# Reshaping a minibinder against ribosome hibernation promoting factor

The binder covers a mostly helical surface of ribosome hibernation promoting factor. One stretch of the target offers proline, tyrosine and leucine side chains among lysines and a glutamate, while a neighbouring loop and helix add another tyrosine and several aspartates.

Target sequence: MQVNISGHQLEVTKPLREYVELKLKKLEGHFDKITNVQVTMAVEKLKQKIEATLHIHGGEVVANAEHDDMYAAIDLLTDKLDRQLLKHKEKQQSILKGANAR

Starting sequence of the 77-residue minibinder: SSNMDLADLVDVLLDAPEYSVEEKKRLIREFIGGMSNSEKLEKIEFLIAVLGQRKSKEHKEIYRFLKELEREVEAAQ

The binder meets this surface with helix 1, helix 3 and the loop after helix 3. All structures here are computer models, and every effect on binding is predicted from them rather than measured. Each mutant is built from and compared with the running best, initially the starting design.

## 1. F46Y

Is the interaction with the target likely to be reinforced by F46Y?

Result: No, it is predicted to be undermined. F46, on binder helix 3, rests against target P15, E18 and Y19. With tyrosine there, the binder cannot be placed reliably. The added hydroxyl may be hard to accommodate against a largely nonpolar patch.

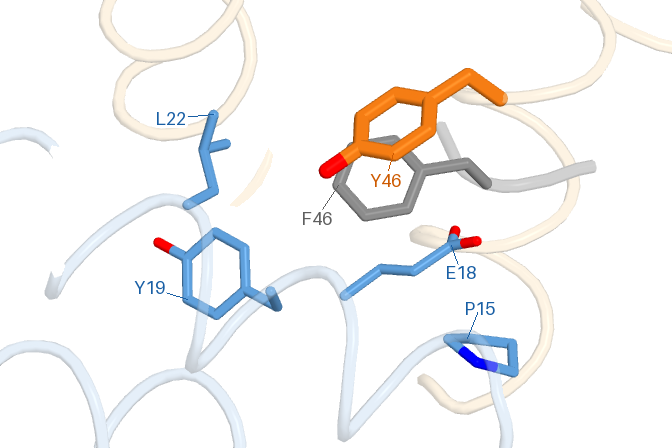
F46Y beside target P15, E18, Y19 and L22, with the old side chain gray, the new one orange and target residues blue. The close-ups each come from a single predicted structure, whose polar contacts are dashed; some don't hold up in repeat predictions, and the text doesn't count them.

## 2. A49R

What is the expected binding outcome of A49R?

Result: Probably diminished binding. The small methyl group of A49, on binder helix 3, touches target P15, and the arginine mutant has no dependable modelled complex. A long, charged side chain may not fit this close approach.

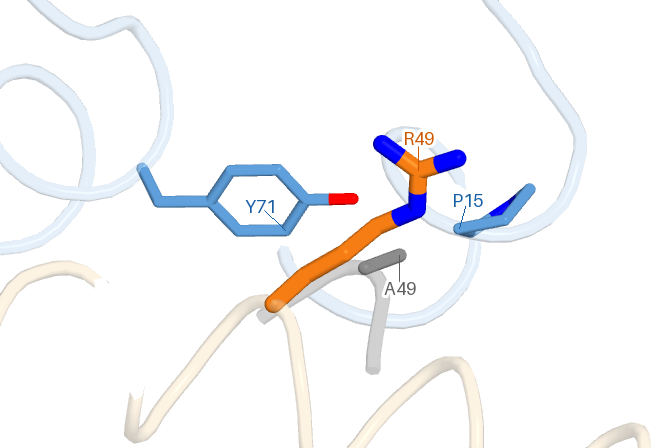
A49R beside target P15 and Y71.

## 3. Q53H and E74K

Should I expect Q53H with E74K to leave binding intact, or change it?

Result: Expect a change for the better, and both swaps are carried forward. In the binder loop, Q53 leans on target D69. H53 keeps that contact, hydrogen bonds to D69 and reaches target Y71, plausibly because histidine combines polar atoms with a flat ring. Position 74, on binder helix 4, has no lasting target contact before or after, but neither swap is tested alone, so the credit cannot be assigned.

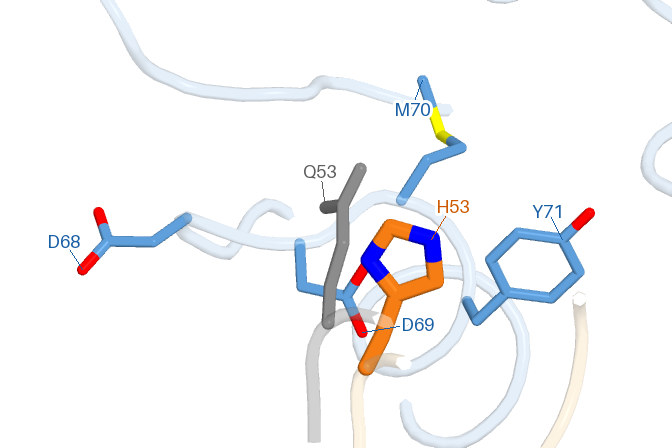
Q53H beside target D68, D69, M70 and Y71.

## 4. A49L

Is A49L likely to reinforce the interaction?

Result: No, it is predicted to undermine it severely. Replacing the binder alanine next to target P15 leaves no trustworthy bound arrangement. Leucine is uncharged, so bulk now looks like the problem it shares with arginine.

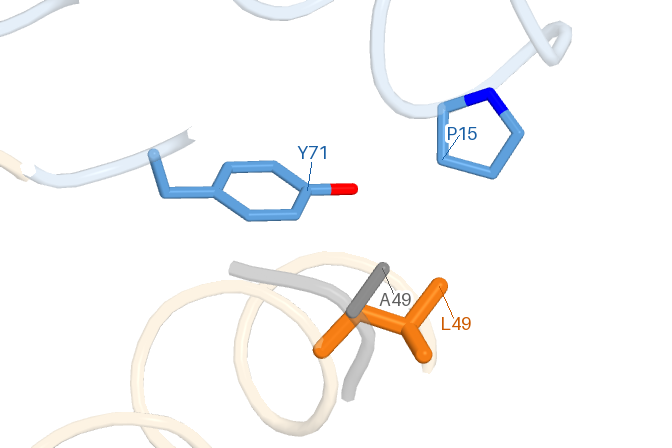
A49L beside target P15 and Y71.

## 5. H53L

What is H53L expected to do to binding?

Result: Probably diminish it greatly. Binder H53 hydrogen bonds to target D69 and lies against D69 and Y71, whereas the leucine mutant has no convincing placement. Leucine's side chain cannot hydrogen bond, which may make it a poor neighbour for the target's acidic loop.

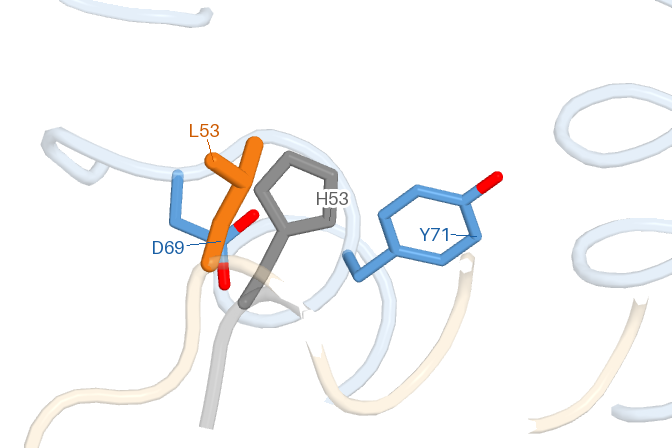
H53L beside target D69 and Y71.

## 6. G52R

Should I expect G52R to preserve binding, or alter it?

Result: Predicted binding improves, and G52R joins the running best. Neither glycine nor arginine at this helix 3 position holds a target contact, but contacts change elsewhere. Binder V10 meets target Y19, and binder D11 and R54 gain salt bridges to target K23 and D69, respectively. Binder A7 leaves target K26, while H53 loses its hydrogen bond to target D69 and its contact with Y71. Replacing flexible glycine may steady the helix and adjust its seating.

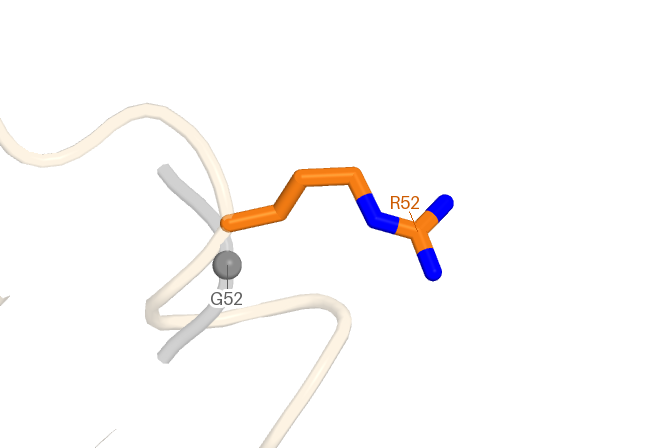
G52R, with no target residue near enough to be drawn.

## 7. A7D and V50A

Are A7D and V50A together likely to strengthen the interaction?

Result: No, it is predicted to be much weaker, and the bound arrangement becomes uncertain. Beforehand, A7 on binder helix 1 touches target L22, and V50 on helix 3 sits against target Y19 and Y71. Aspartate brings charge to a nonpolar contact, while alanine withdraws surface from the tyrosines. Either swap, or both, could be responsible.

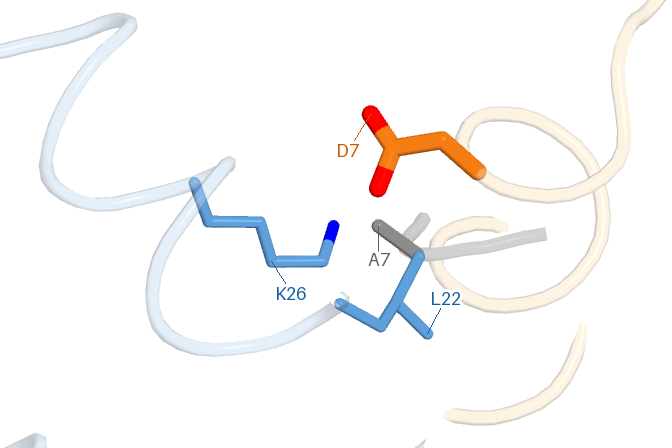
A7D beside target L22 and K26.

## 8. A49R

What binding outcome is expected from A49R, now that the binder carries R52, H53 and K74?

Result: Probably greatly diminished binding. Binder A49 still adjoins target P15, and arginine again leaves the complex without a reliable model. The intervening swaps apparently make no room for it.

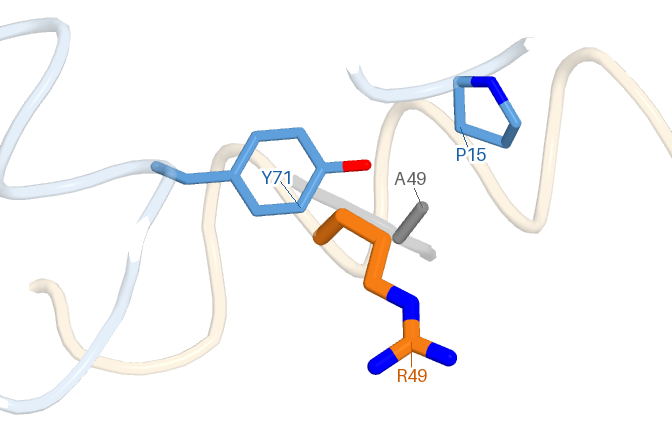
A49R beside target P15 and Y71.

## 9. L14I and F46V

Should I expect L14I with F46V to leave binding intact, or change it?

Result: Expect it to stay roughly intact, and the running best is unchanged. On binder helix 1, L14 grazes target Y19 and D75, while I14 has no persistent contact. Binder F46 spans target P15, E18, Y19 and L22, but V46 reaches only P15.

The binder shifts. Its E42 meets target K14 and P15, and its K43 forms a salt bridge with target E18, while its A7, D8 and V10 part from target L22, K26 and Y19, respectively. Gains along helix 3 may offset the losses.

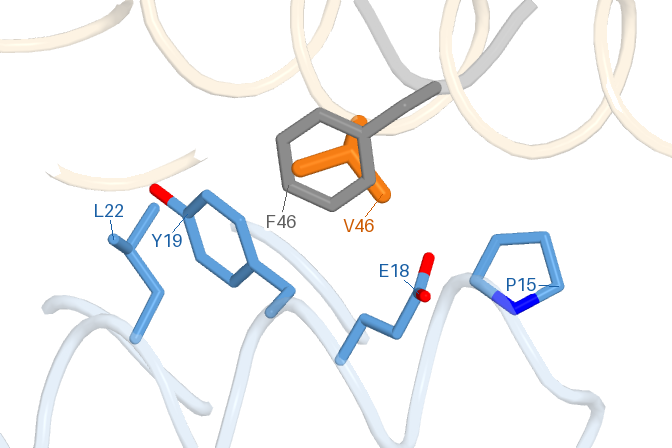
F46V beside target P15, E18, Y19 and L22.

## 10. A49M

Is the interaction likely to be reinforced by A49M?

Result: No, the prediction is weaker binding. Binder M49 contacts target Y71 instead of P15. Binder V10 gains target L22, but R54 loses its salt bridge to target D69 and its contact with A72. Flexible methionine seems to find room, though at a cost to the nearby loop.

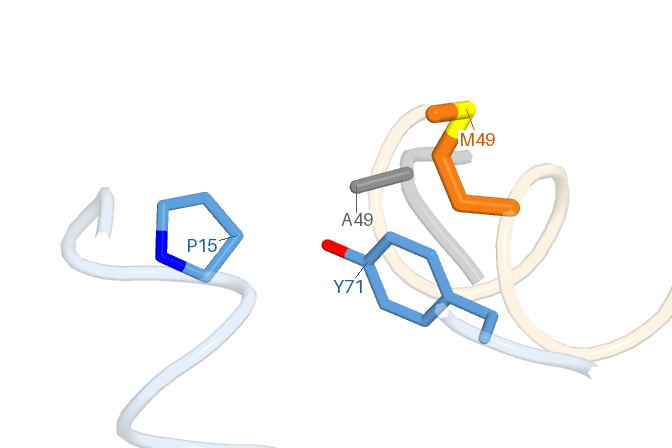
A49M beside target P15 and Y71.

## 11. V10Y

What is the expected binding outcome of V10Y?

Result: Probably diminished binding. On binder helix 1, V10 touches target Y19. Y10 hydrogen bonds to target Y19 and K23 and lies against Y19, L22 and K26. Binder R52 also pairs with target D69, and H53 reaches target A72 and hydrogen bonds to D75.

However, the salt bridges from binder D8 and D11 to target K26 and K23 disappear, as does binder A49's contact with target P15. The large ring may displace interactions worth more than those it adds.

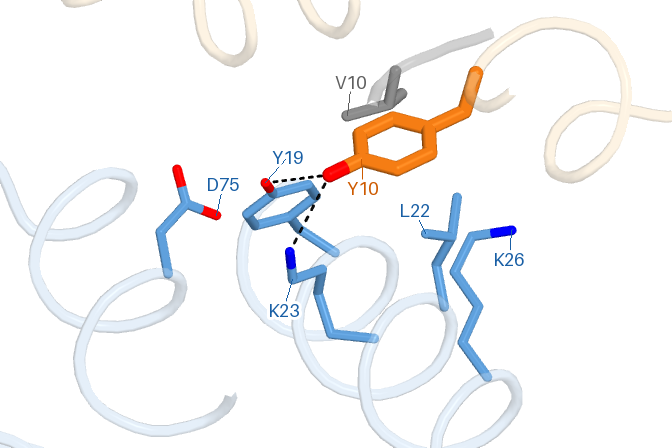
V10Y beside target Y19, L22, K23, K26 and D75.

## 12. F31Y

Should I expect binding to stay the same with F31Y, or change?

Result: It is predicted to change for the better, so F31Y is kept. Neither ring, on binder helix 2, makes sustained contact with the target, and the contacts do not explain the gain.

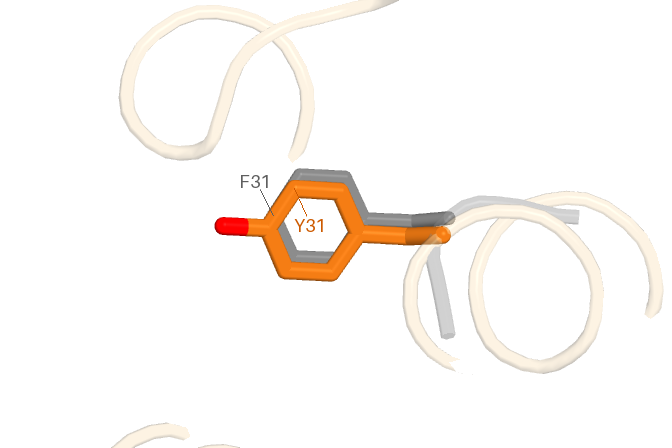
F31Y, with no target residue close enough to appear.

## 13. L51F

Is L51F likely to reinforce the interaction?

Result: Yes, it is predicted to, and this mutant becomes the running best. Position 51, on binder helix 3, does not consistently touch the target with either side chain. Phenylalanine might improve the binder's internal packing, but the interface contacts offer no explanation.

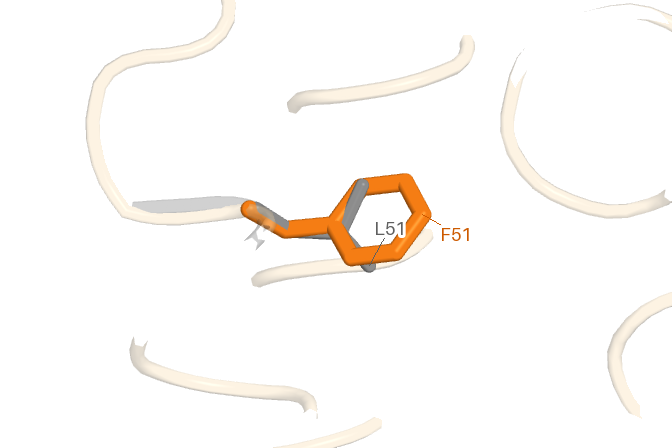
L51F, with no target residue within drawing range.

## 14. R54Y

What is R54Y expected to do to binding?

Result: Probably weaken it greatly. In the binder loop, R54 lies along target Y71 and forms a salt bridge with D75. The tyrosine mutant cannot be positioned with confidence, plausibly because it lacks the positive charge that complements this acidic region.

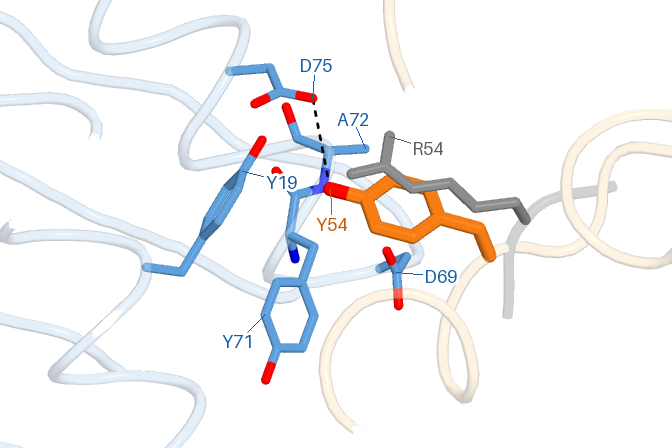
R54Y beside target Y19, D69, Y71, A72 and D75.

## 15. V50L

Should I expect V50L to leave binding intact, or change it?

Result: Expect a large change for the worse. Binder L50 still touches target Y19 and Y71, as valine does. Yet binder V10 loses target Y19, R54 loses target Y71, and D11 loses its salt bridge to target K23. The longer side chain may act as a wedge, holding other contacts apart.

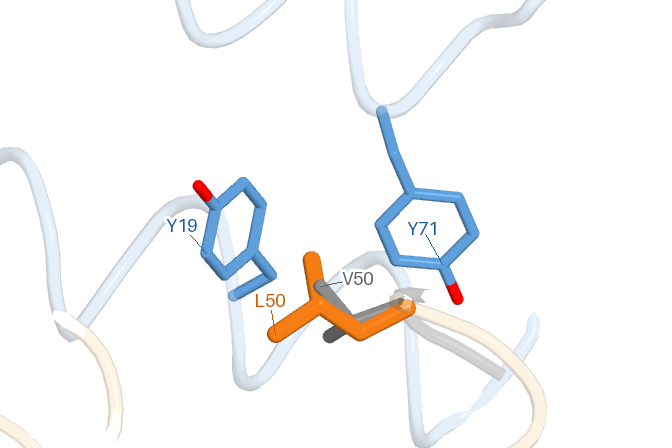
V50L beside target Y19 and Y71.

## 16. N37D

Is the interaction likely to be strengthened by N37D?

Result: No, it is predicted to stay about the same, and the swap is not kept. Neither side chain at this position on binder helix 3 engages the target steadily, so the added charge presumably matters little.

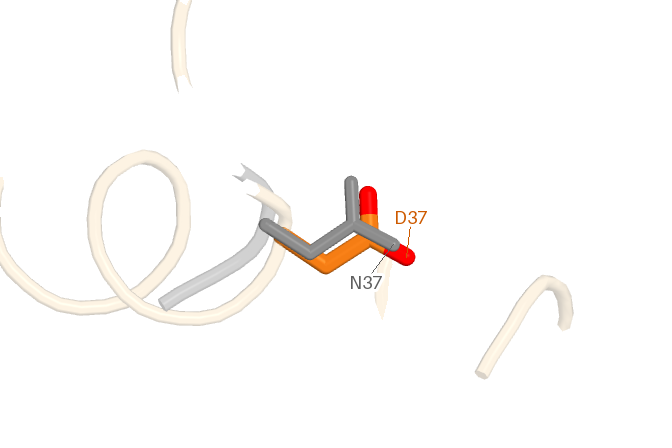
N37D, with no target residue near enough to be shown.

## 17. R54F

What is the expected binding outcome of R54F?

Result: Probably much weaker binding. Binder F54 touches target Y19, Y71 and D75 but cannot form arginine's salt bridge with D75. Binder L14 gains target Y19, and H53 regains target Y71 and its hydrogen bond to D69, while binder V10 and V50 lose target Y19 and Y71, respectively. Together with R54Y, this suggests that an aromatic ring cannot substitute for the charge.

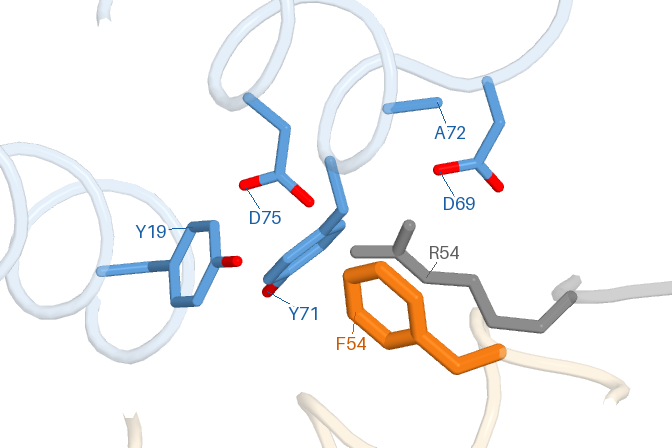
R54F beside target Y19, D69, Y71, A72 and D75.

## 18. L6A

Should I expect L6A to preserve binding, or alter it?

Result: Predicted binding worsens. L6, on binder helix 1, nestles against target L22, which alanine only brushes. Shortening the side chain probably gives up useful hydrophobic contact.

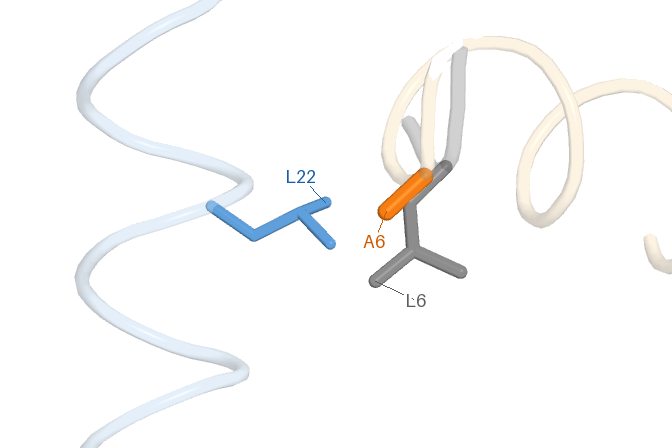
L6A beside target L22.

## What this target wants from a binder

The overall best design is mutant 13, carrying F31Y, L51F, G52R, Q53H and E74K. It is predicted to bind far better than the starting design, and its interface is modelled with confidence.

Final sequence: SSNMDLADLVDVLLDAPEYSVEEKKRLIREYIGGMSNSEKLEKIEFLIAVFRHRKSKEHKEIYRFLKELEREVKAAQ

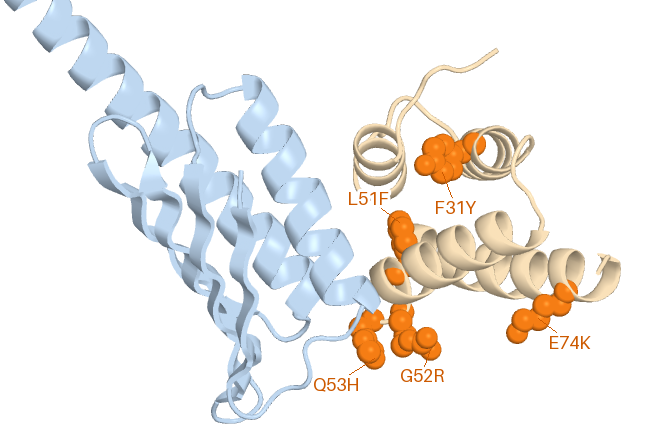
The final complex, with the target pale blue, the binder pale orange and side chains that differ from the start shown as orange spheres.

The predictions favor a closely fitted nonpolar centre. Binder F46, A49 and V50 cover the patch around target P15, Y19 and Y71, while binder L6 and A7 meet target L22 and binder V10 meets target Y19. Among the side chains tried, alanine is preferred at 49, valine at 10 and 50, and leucine at 6. Phenylalanine suits 46, although valine is tolerated alongside L14I with a shifted binder.

Around that centre, they favor complementary charges and polar groups. Binder D8 and D11 face the target lysines K23 and K26. In the binder loop, H53 sits against target D69, R54 pairs with target D75, and K55 pairs with target D68. Positions without direct target contact also deserve attention, as binder 31, 51 and 52 show.

The predictions argue against added bulk at binder 10, 49 or 50, tyrosine at 46, alanine at 6, leucine at 53, aromatic replacements for R54, and the combination of A7D with V50A. A side chain that adds contacts of its own can still lower predicted binding when the surrounding fit and salt bridges suffer.